A tryptophan sits on a helix at one end of our site, right beside an arginine. From there the surface runs past a histidine and a methionine to a patch of leucines and glycines, with charged residues around the rim. It belongs to a glycosyltransferase family 9 protein from an unclassified Mesorhizobium.

Here is the target: MLARHHILPNAFVAVHAGASFAGRRWQPERFAEAIDRIAGETGLRVVLVGGPDENEATDRIVAAAKTPVVNLAGALRLETLLALLREARLFLGNESGPMHMAAAAGTPVVGLFGLTNPVRWAPVGVPSISLRPSMPCDCVGGDLCRRTDPSKACCVWRLEVDPVVEATLELLARTEVVLEAVV

And here is the 73-residue minibinder we started from: MLSKEDEEALKAVAKNLGLPEEAAEQIVEVFKNPENEELSKNFLSPEKFESEEAKEHFYEIFGEIFKFFRAGR

A model of the two together, with the target as the first chain:
Amino acid sequence: MLARHHILPNAFVAVHAGASFAGRRWQPERFAEAIDRIAGETGLRVVLVGGPDENEATDRIVAAAKTPVVNLAGALRLETLLALLREARLFLGNESGPMHMAAAAGTPVVGLFGLTNPVRWAPVGVPSISLRPSMPCDCVGGDLCRRTDPSKACCVWRLEVDPVVEATLELLARTEVVLEAVV
Amino acid sequence: MLSKEDEEALKAVAKNLGLPEEAAEQIVEVFKNPENEELSKNFLSPEKFESEEAKEHFYEIFGEIFKFFRAGR
């Protein structure tokens, strides 16, 4: 799959823009802006992952992004998704099932959170940065994000592009593989 | 390693969500892989089940993984 697109292992960012509720979905156009800046700064390729029902979000990302994006949404079975995530340099996406799979694959994670408590739900076992909007939510205090109205003050939609790009670049720097220099 | 109790719990969650047995087995295989031990610990930790809200979020996250199972299997 990746070889047909000239994408090398450990040379791409896996991006997942989906989630079951709107309150956990960052805007596709903001993903596209982040993707353009990350690709421009790093030269990394970008691969979109997602289930077959996420085409609207991924189509919007492809339409808005200026950098070439490999869209694999709807093309991946569970085992293939896990194998792809193992080869990714970094995962960028909403707090979701695929985010936790990226952590299981050993891949560094930038996770985007709205109302979900990142202390409880951050990815485990990998280097990660979990981002929330800069303004605190006045809705308080459950671990369950069931909100579907993104106009409320506490949803992931308020997360700006600059912090996401900065977190991604920081995590890439923190996880840079140092070749064994001593023999 | 995924215990038999944890494996049965994952299968019961999948069944409760109305998912095909093949989907439940595929997810169990992911959790049984030793490389995924940290994911299993995170998903099955007691704090995920401290409240109905946390349980419902766990089911939602778990269900999102299932969308990568092909329909009609």
């Amino acid at each position: 799959m990746l070889a047909r697109h000239h994408i090398l292992p450990n040379a791409f960012v896996a991006v997942h823009a989906g989630a079951s509720f709107a309150g956990r979905r960052w805007q596709p156009e903001r993903f596209a802006e982040a993707i353009d800046r990350i690709a421009g700064e790093t030269g990394l390729r970008v691969v979109l992952v997602g289930g077959p029902d996420e085409n609207e979000a991924t189509d919007r990302i492809v339409a808005a992004a200026k950098t070439p994006v490999v869209n694999l949404a709807g093309a991946l079975r569970l085992e293939t998704l896990l194998a792809l995530l193992r080869e990714a340099r970094l995962f960028l996406g909403n707090e979701s099932g695929p985010m936790h799979m990226a952590a299981a694959a050993g891949t560094p994670v930038v996770g985007l959170f709205g109302l979900t408590n990142p202390v409880r739900w951050a990815p485990v076992g990998v280097p990660s940065i979990s981002l929330r909007p800069s303004m605190p939510c006045d809705c308080v205090g459950g671990d369950l994000c069931r909100r579907t109205d993104p106009s409320k003050a506490c949803c992931v939609w308020r997360l700006e592009v600059d912090p996401v790009v900065e977190a991604t670049l920081e995590l890439l720097a923190r996880t840079e593989v140092v070749l064994e220099a001593v023999v | 390693m995924l215990s038999k109790e944890d494996e049965e719990a994952l299968k019961a969650v999948a069944k409760n969500l109305g998912l095909p047995e093949e989907a439940a087995e595929q997810i169990v295989e992911v959790f049984k892989n030793p490389e995924n031990e940290e994911l299993s610990k995170n998903f099955l930790s007691p704090e995920k089940f401290e409240s109905e809200e946390a349980k419902e979020h766990f089911y939602e996250i778990f269900g999102e993984i299932f969308k990568f199972f092909r329909a009609g299997r």

Every structure and outcome that follows was computed, and none was measured at the bench.

In the starting model, the binder's third helix lay along the site. Its His57 touched that tryptophan, target Trp121, its Glu60 and Glu64 paired with target arginines, and its Ile65 and Phe68 reached the leucine patch. Each new design was made from the best design so far and compared with it.

## Design 1: positions 37, 53, 58 and 68

We began with Glu37→Ser + Glu53→Leu + Phe58→Val + Phe68→Ile, and the predicted effect was strongly positive. Leu53 settled against target Leu144 and Val58 against target Trp121, where their predecessors had only grazed the surface. Ile68 kept part of the phenylalanine's pocket but lost its backbone hydrogen bond to target Leu78, while position 37 stayed out of contact.

The whole binder also shifted, giving up contacts from Val30, Leu39 and Asn42 and bringing its first helix onto target Leu82, His100 and Met101. That new seating may explain the gain, though no single substitution can claim it. All four were carried forward.

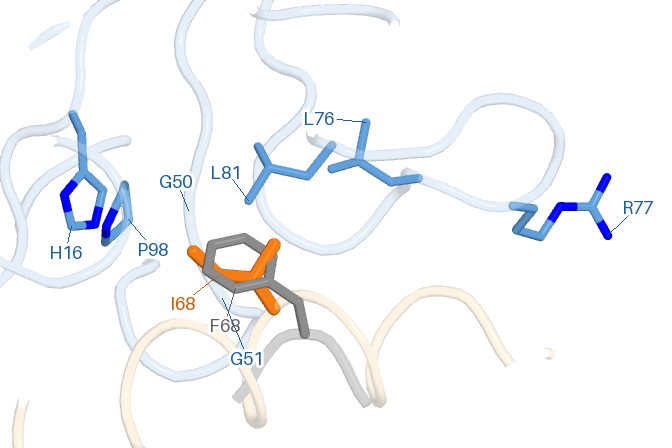
Phe68→Ile, with the old side chain in gray, the new one in orange, and target residues including Gly50, Leu81 and Pro98 in blue. Here and below, any dashes link polar atoms that lie close in one sampled model; a bond that most other predictions lack is treated as absent in the text.

## Design 2: positions 16 and 60

Asn16→Tyr + Glu60→Tyr had a strongly negative predicted effect. Asn16 had rested on target Val124, and Glu60 had formed salt bridges with target Arg24 and Arg146. The variant could not be placed reliably, so we can only infer that losing the charge, or adding two bulky rings, was costly.

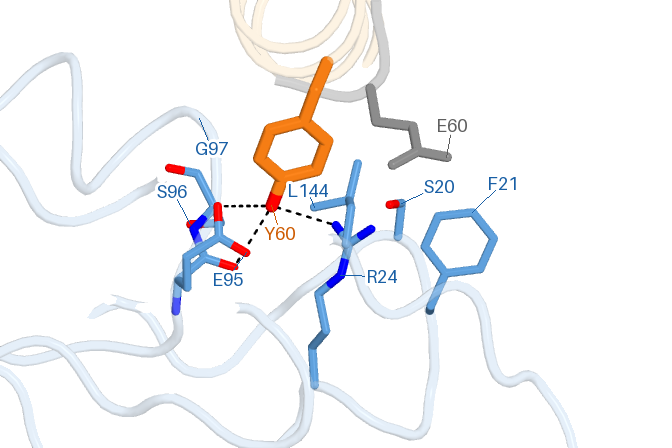
Glu60→Tyr, with target Phe21, Arg24 and Glu95.

## Design 3: positions 9, 13, 16 and 67

For Ala9→Thr + Val13→Tyr + Asn16→Gln + Lys67→Asn, the prediction was sharply negative. No trustworthy arrangement emerged. The three first-helix residues had lain against target Leu82, His100, Met101 and Val124, where larger side chains may not fit. The charge that paired Lys67 with target Asp53 was also gone.

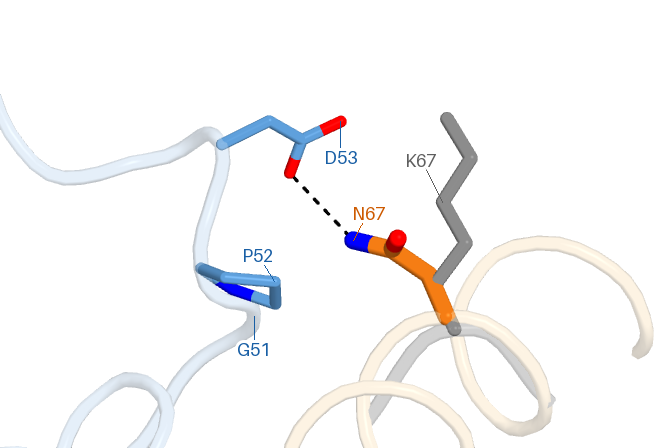
Lys67→Asn, with target Gly51, Pro52 and Asp53.

## Design 4: positions 3 and 57

Ser3→Phe + His57→Tyr came out negative in the prediction. Phe3 added a contact with target Glu79. Tyr57 kept the histidine's hydrogen bond to target Glu95 but exchanged the one to Arg24 for one to His100, and binder Ile61 left target Trp121. Perhaps the larger ring disturbed its neighbours' packing.

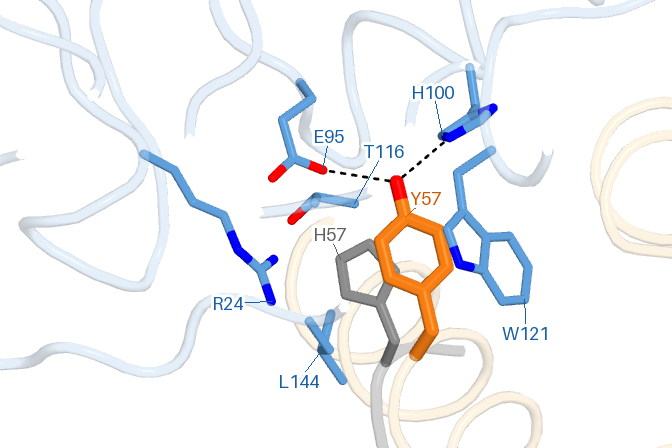
His57→Tyr among target Arg24, Glu95, His100 and Trp121.

## Design 5: positions 9 and 13

Next came Ala9→Val + Val13→Lys, with a large negative predicted effect. Both original residues had packed against target Met101, and the variant found no dependable placement. A branched side chain may have crowded this close fit, or a lysine charge may have been too expensive to bury.

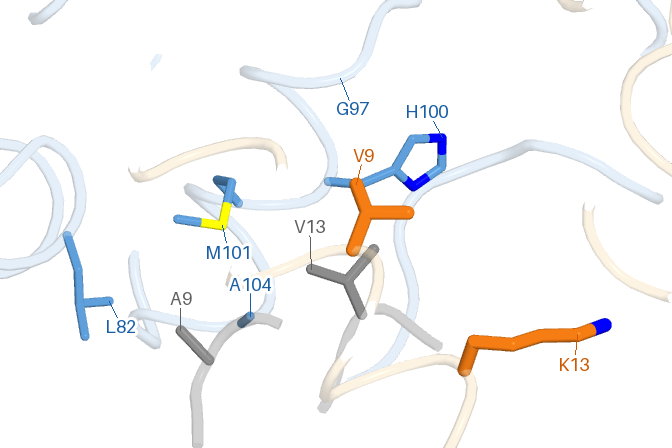
Ala9→Val + Val13→Lys laid onto the earlier design's pose, with target Leu82, His100 and Met101.

## Design 6: positions 13 and 68

With Val13→Met + Ile68→Gln, the predicted effect was heavily negative. The complex was too uncertain to interpret. Ile68 had sat against target Gly50, Leu81 and Pro98, plausibly a poor home for a polar amide, and methionine may have overfilled the valine's place at target His100 and Met101.

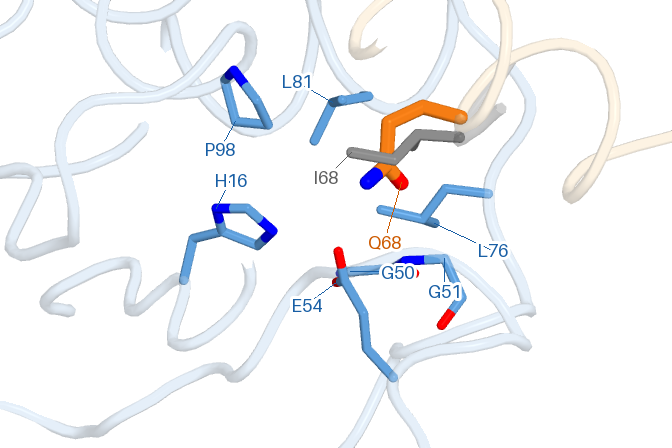
Ile68→Gln, with target Gly50, Leu76, Leu81 and Pro98.

## Design 7: positions 6 and 53

Asp6→Ala + Leu53→Glu gave a positive predicted effect. Asp6 had hardly reached the target, whereas Ala6 packed against target Glu79, which also gained a backbone hydrogen bond with binder Ser3. Removing an acid near that glutamate may have eased the approach.

Glu53, the starting residue restored, traded packing on target Leu144 for contact with Gly142 and a hydrogen bond to the backbone of Asp143, despite their like charges. Both substitutions were kept.

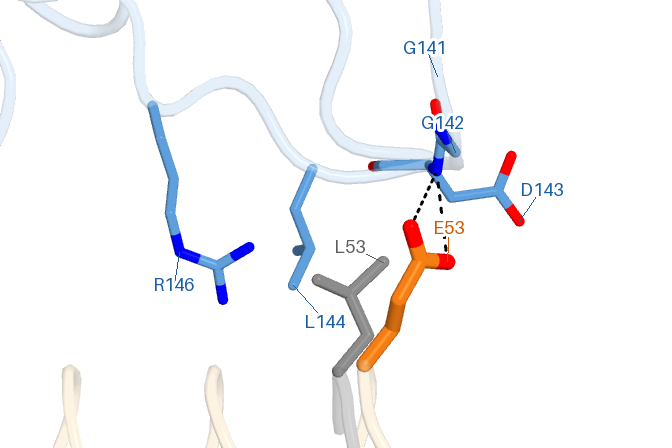
Leu53→Glu beside target Gly142, Asp143 and Leu144.

## Design 8: positions 3 and 50

The predicted effect of Ser3→Arg + Glu50→Asp was strongly negative. You might expect arginine to pair with target Glu79, but it made no lasting contact where serine had held on. Asp50, one carbon shorter than glutamate, lost the salt bridge to target Arg120. The binder shifted and shed first-helix contacts.

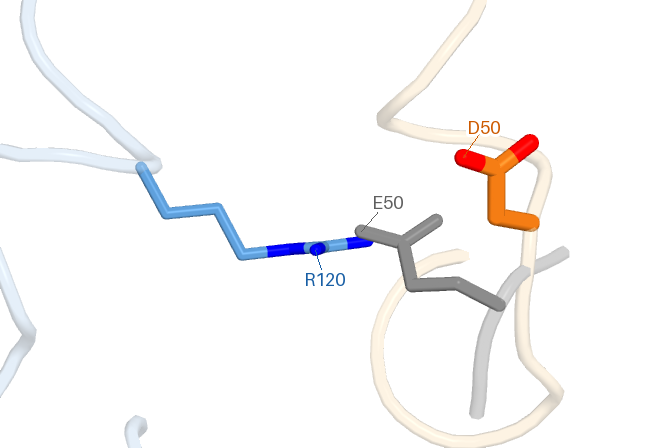
Glu50→Asp and target Arg120.

## Design 9: positions 50 and 60

Glu50→Asp + Glu60→Asp likewise had a large negative predicted effect. Asp60 retained the salt bridges to target Arg24 and Arg146, but Asp50 again only brushed target Arg120, and the binder moved, pulling Ser3 and Ala6 off target Glu79. The repetition suggests that reach mattered at position 50, although that substitution was never tested alone.

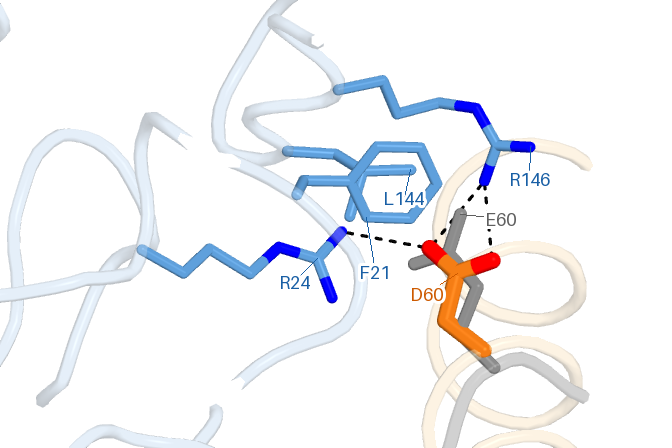
Glu60→Asp, with target Phe21, Arg24 and Arg146.

## Design 10: positions 6, 53, 54 and 58

Ala6→Asn + Glu53→His + Ala54→Ile + Val58→Ile was predicted to be strongly negative. Ala54 and Val58 had both lain on target Trp121, so enlarging them may have caused crowding. The contacts of Ala6 with target Glu79 and Glu53 with target Asp143 were also at stake, and without a credible pose the cause remained open.

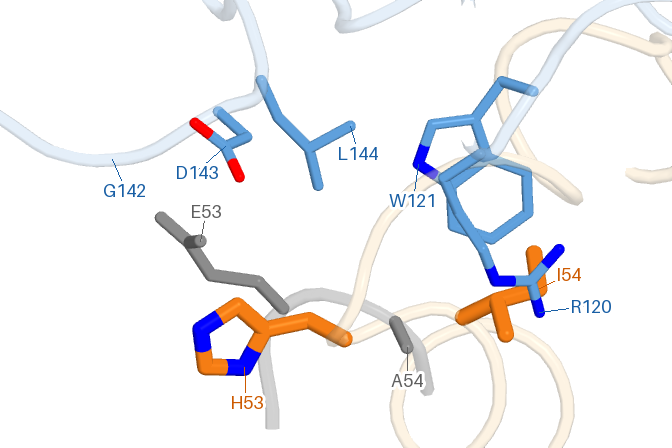
Glu53→His + Ala54→Ile laid onto the earlier design's pose, with target Trp121, Gly142 and Asp143.

## Design 11: positions 3, 6, 17 and 60

For Ser3→Ala + Ala6→Leu + Leu17→Asp + Glu60→Pro, the computed effect was large and negative. No reliable complex formed in the model, but chemistry offers two suspects. Aspartate put a charge where Leu17 had packed on target His100 and Trp121. Proline removed the acid that paired with target Arg24 and Arg146, and probably strained the helix.

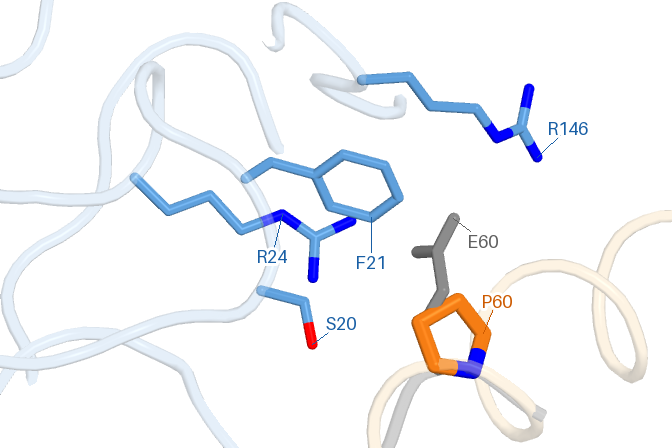
Glu60→Pro, with target Ser20, Phe21, Arg24 and Arg146.

## Design 12: positions 2 and 5

Leu2→Val + Glu5→Met was essentially neutral in the prediction. Position 2 only skimmed the target either way. Met5 gained packing on target Glu79 and Arg86, while binder Glu56 lost its packing on target Arg146. Extra contact at the rim apparently bought little, and the pair was not kept.

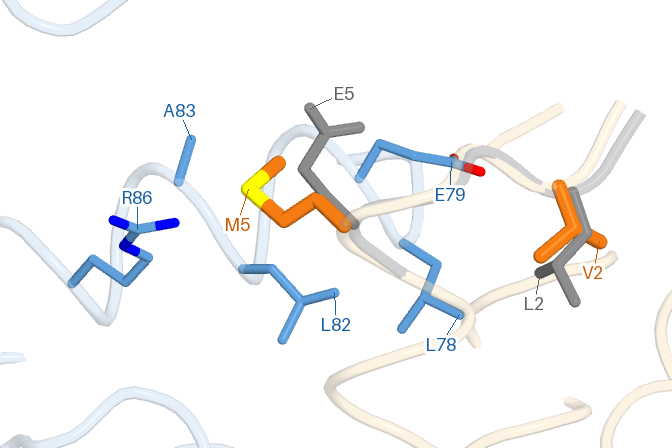
Leu2→Val + Glu5→Met near target Glu79, Leu82 and Arg86.

## Design 13: positions 16 and 65

Asn16→His + Ile65→Trp produced a strongly negative predicted effect. Yet His16 preserved the contacts with target Val124, and Trp65 still packed on target Leu78, Gly97 and Met101, even adding a hydrogen bond to the Gly97 backbone. Binder Val13 lost target Met101, which hints at crowding, but the contacts hardly explain so large a drop.

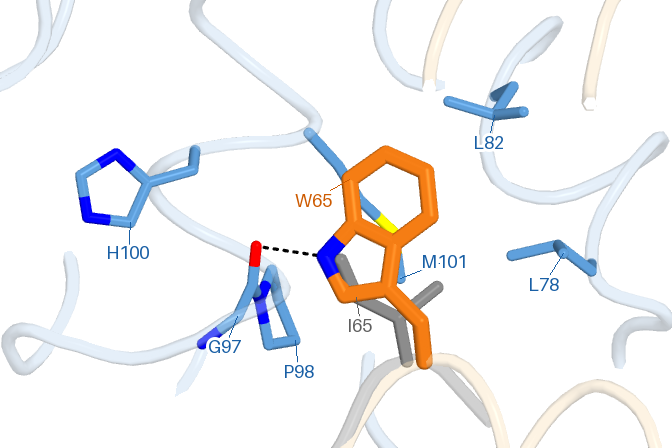
Ile65→Trp, with target Leu78, Gly97 and Met101.

## Design 14: positions 54, 57, 67 and 72

The prediction for Ala54→Asn + His57→Lys + Lys67→His + Gly72→Lys was negative. Asn54 lost the alanine's contact with target Trp121. Lys57 stayed on that ring but gave up the hydrogen bond to target Glu95 and the packing on Leu144, and the binder shifted. Positions 67 and 72 were marginal before and after, making the changes near the tryptophan the likelier cause.

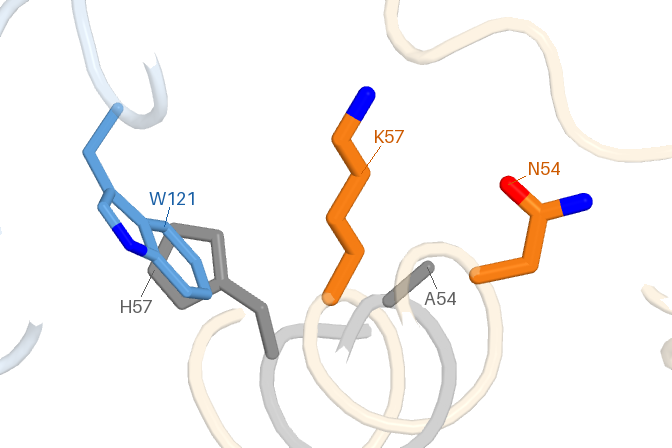
Ala54→Asn + His57→Lys at target Trp121, with the old binder laid onto the new pose.

## Design 15: positions 5 and 65

With Glu5→Asn + Ile65→Gln, we saw a sharply negative predicted effect. Asn5 picked up target Glu79. Gln65 hydrogen-bonded to the backbone of target Gly97 but lost the isoleucine's contact with Leu78. Tryptophan had made that bond too, also in a much poorer design, suggesting that a compact hydrophobic fit mattered more here.

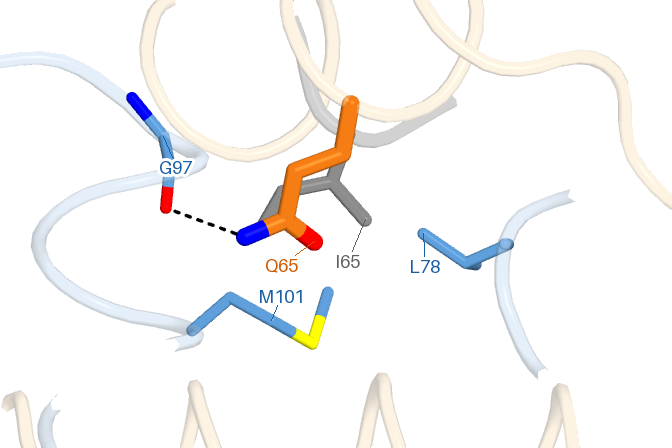
Ile65→Gln, with target Leu78, Gly97 and Met101.

## Design 16: positions 40 and 68

Then came Ser40→Pro + Ile68→Phe, and the predicted effect was positive. Ile68 had by now been touching only target Leu78 and Leu81. The restored phenylalanine also reached target Gly50, Gly51, Leu76 and Pro98, and regained the hydrogen bond between its backbone and that of target Leu78.

A flat ring can lie close against glycines, so fuller packing is a plausible explanation. Position 40 made no steady contact, although proline might have stiffened its loop. Both substitutions were carried forward.

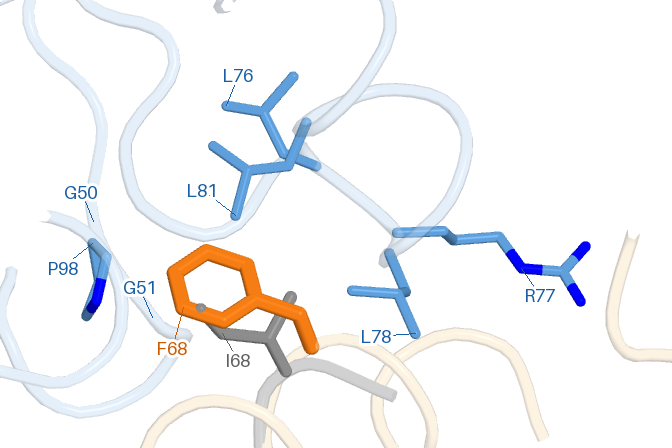
Ile68→Phe among target Gly50, Gly51, Leu76, Leu78, Leu81 and Pro98.

## Design 17: positions 16 and 64

Asn16→Thr + Glu64→Pro had a heavily negative predicted effect. Thr16 still touched target Val124 but no longer bonded to its backbone. Glu64 had hydrogen-bonded to target Ser20, through both side chain and backbone, and to the Gly97 backbone. Proline made none of those bonds and may also have distorted the helix.

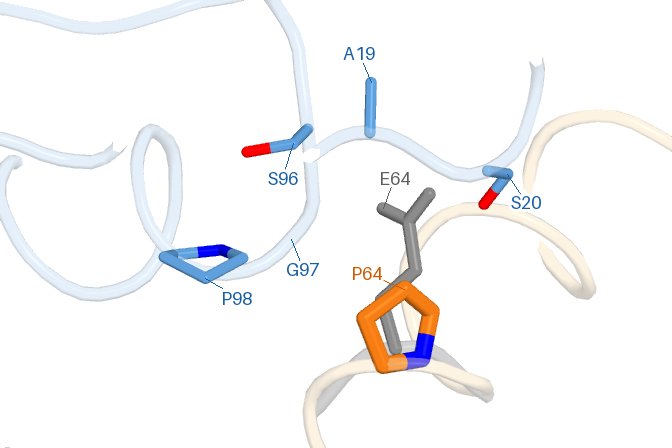
Glu64→Pro, with target Ser20, Ser96 and Gly97.

## Design 18: positions 1, 3, 57 and 67

Met1→Asn + Ser3→Tyr + His57→Met + Lys67→Tyr came out strongly negative in the prediction. Asn1 sat clear of the target, and Tyr3 lost the backbone hydrogen bond with target Glu79. Met57 kept the histidine's packing but not its bond to target Glu95. Tyr67 replaced a salt bridge to target Asp53 with hydrogen bonds and packing, while binder Phe68 lost target Leu76 and its backbone bond to Leu78. Those losses seem to have outweighed the new contacts.

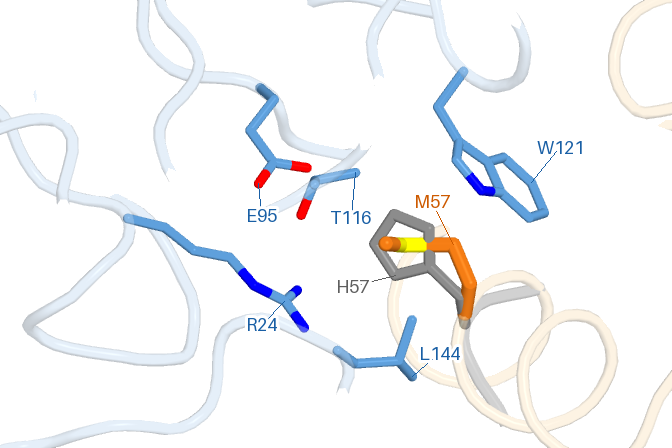
His57→Met, with target Glu95, Trp121 and Leu144.

## What this target wants

The best overall was design 16, predicted to be far better than the start, with a confidently modelled interface: MLSKEAEEALKAVAKNLGLPEEAAEQIVEVFKNPENSELPKNFLSPEKFESEEAKEHVYEIFGEIFKFFRAGR

Because positions 53 and 68 had returned to their starting residues, it differed from the start only by Asp6→Ala + Glu37→Ser + Ser40→Pro + Phe58→Val.

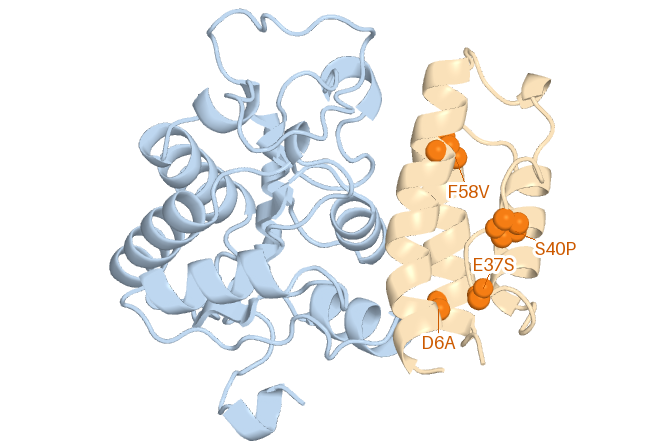
The final complex, with the target in pale blue, the binder in pale orange, and the side chains that differ from the start as orange spheres.

So what should you take away? The predictions favored a binder with both its first and third helices on the target. On the first, that meant compact side chains: Ala6 by target Glu79, and Ala9 and Val13 against target Met101. Beyond them, Asn16 bonded to the backbone of target Val124, and Leu17 supplied hydrophobic packing.

On the third helix, they favored small nonpolar Ala54 and Val58, alongside Ile61, on target Trp121, with His57 bonding to target Glu95. The leucine patch and its surroundings suited an aliphatic Ile65 and an aromatic Phe68. Glutamates served as polar anchors: Glu50 for target Arg120, Glu60 for target Arg24 and Arg146, and Glu64 for target Ser20 and Gly97.

The predictions disfavored bulk or charge at binder positions 9 and 13, a shorter acid at 50, replacements for His57, prolines at 60 or 64, a polar or oversized residue at 65, and a polar one at 68. Since the substitutions always came in groups, each of these preferences remains an inference.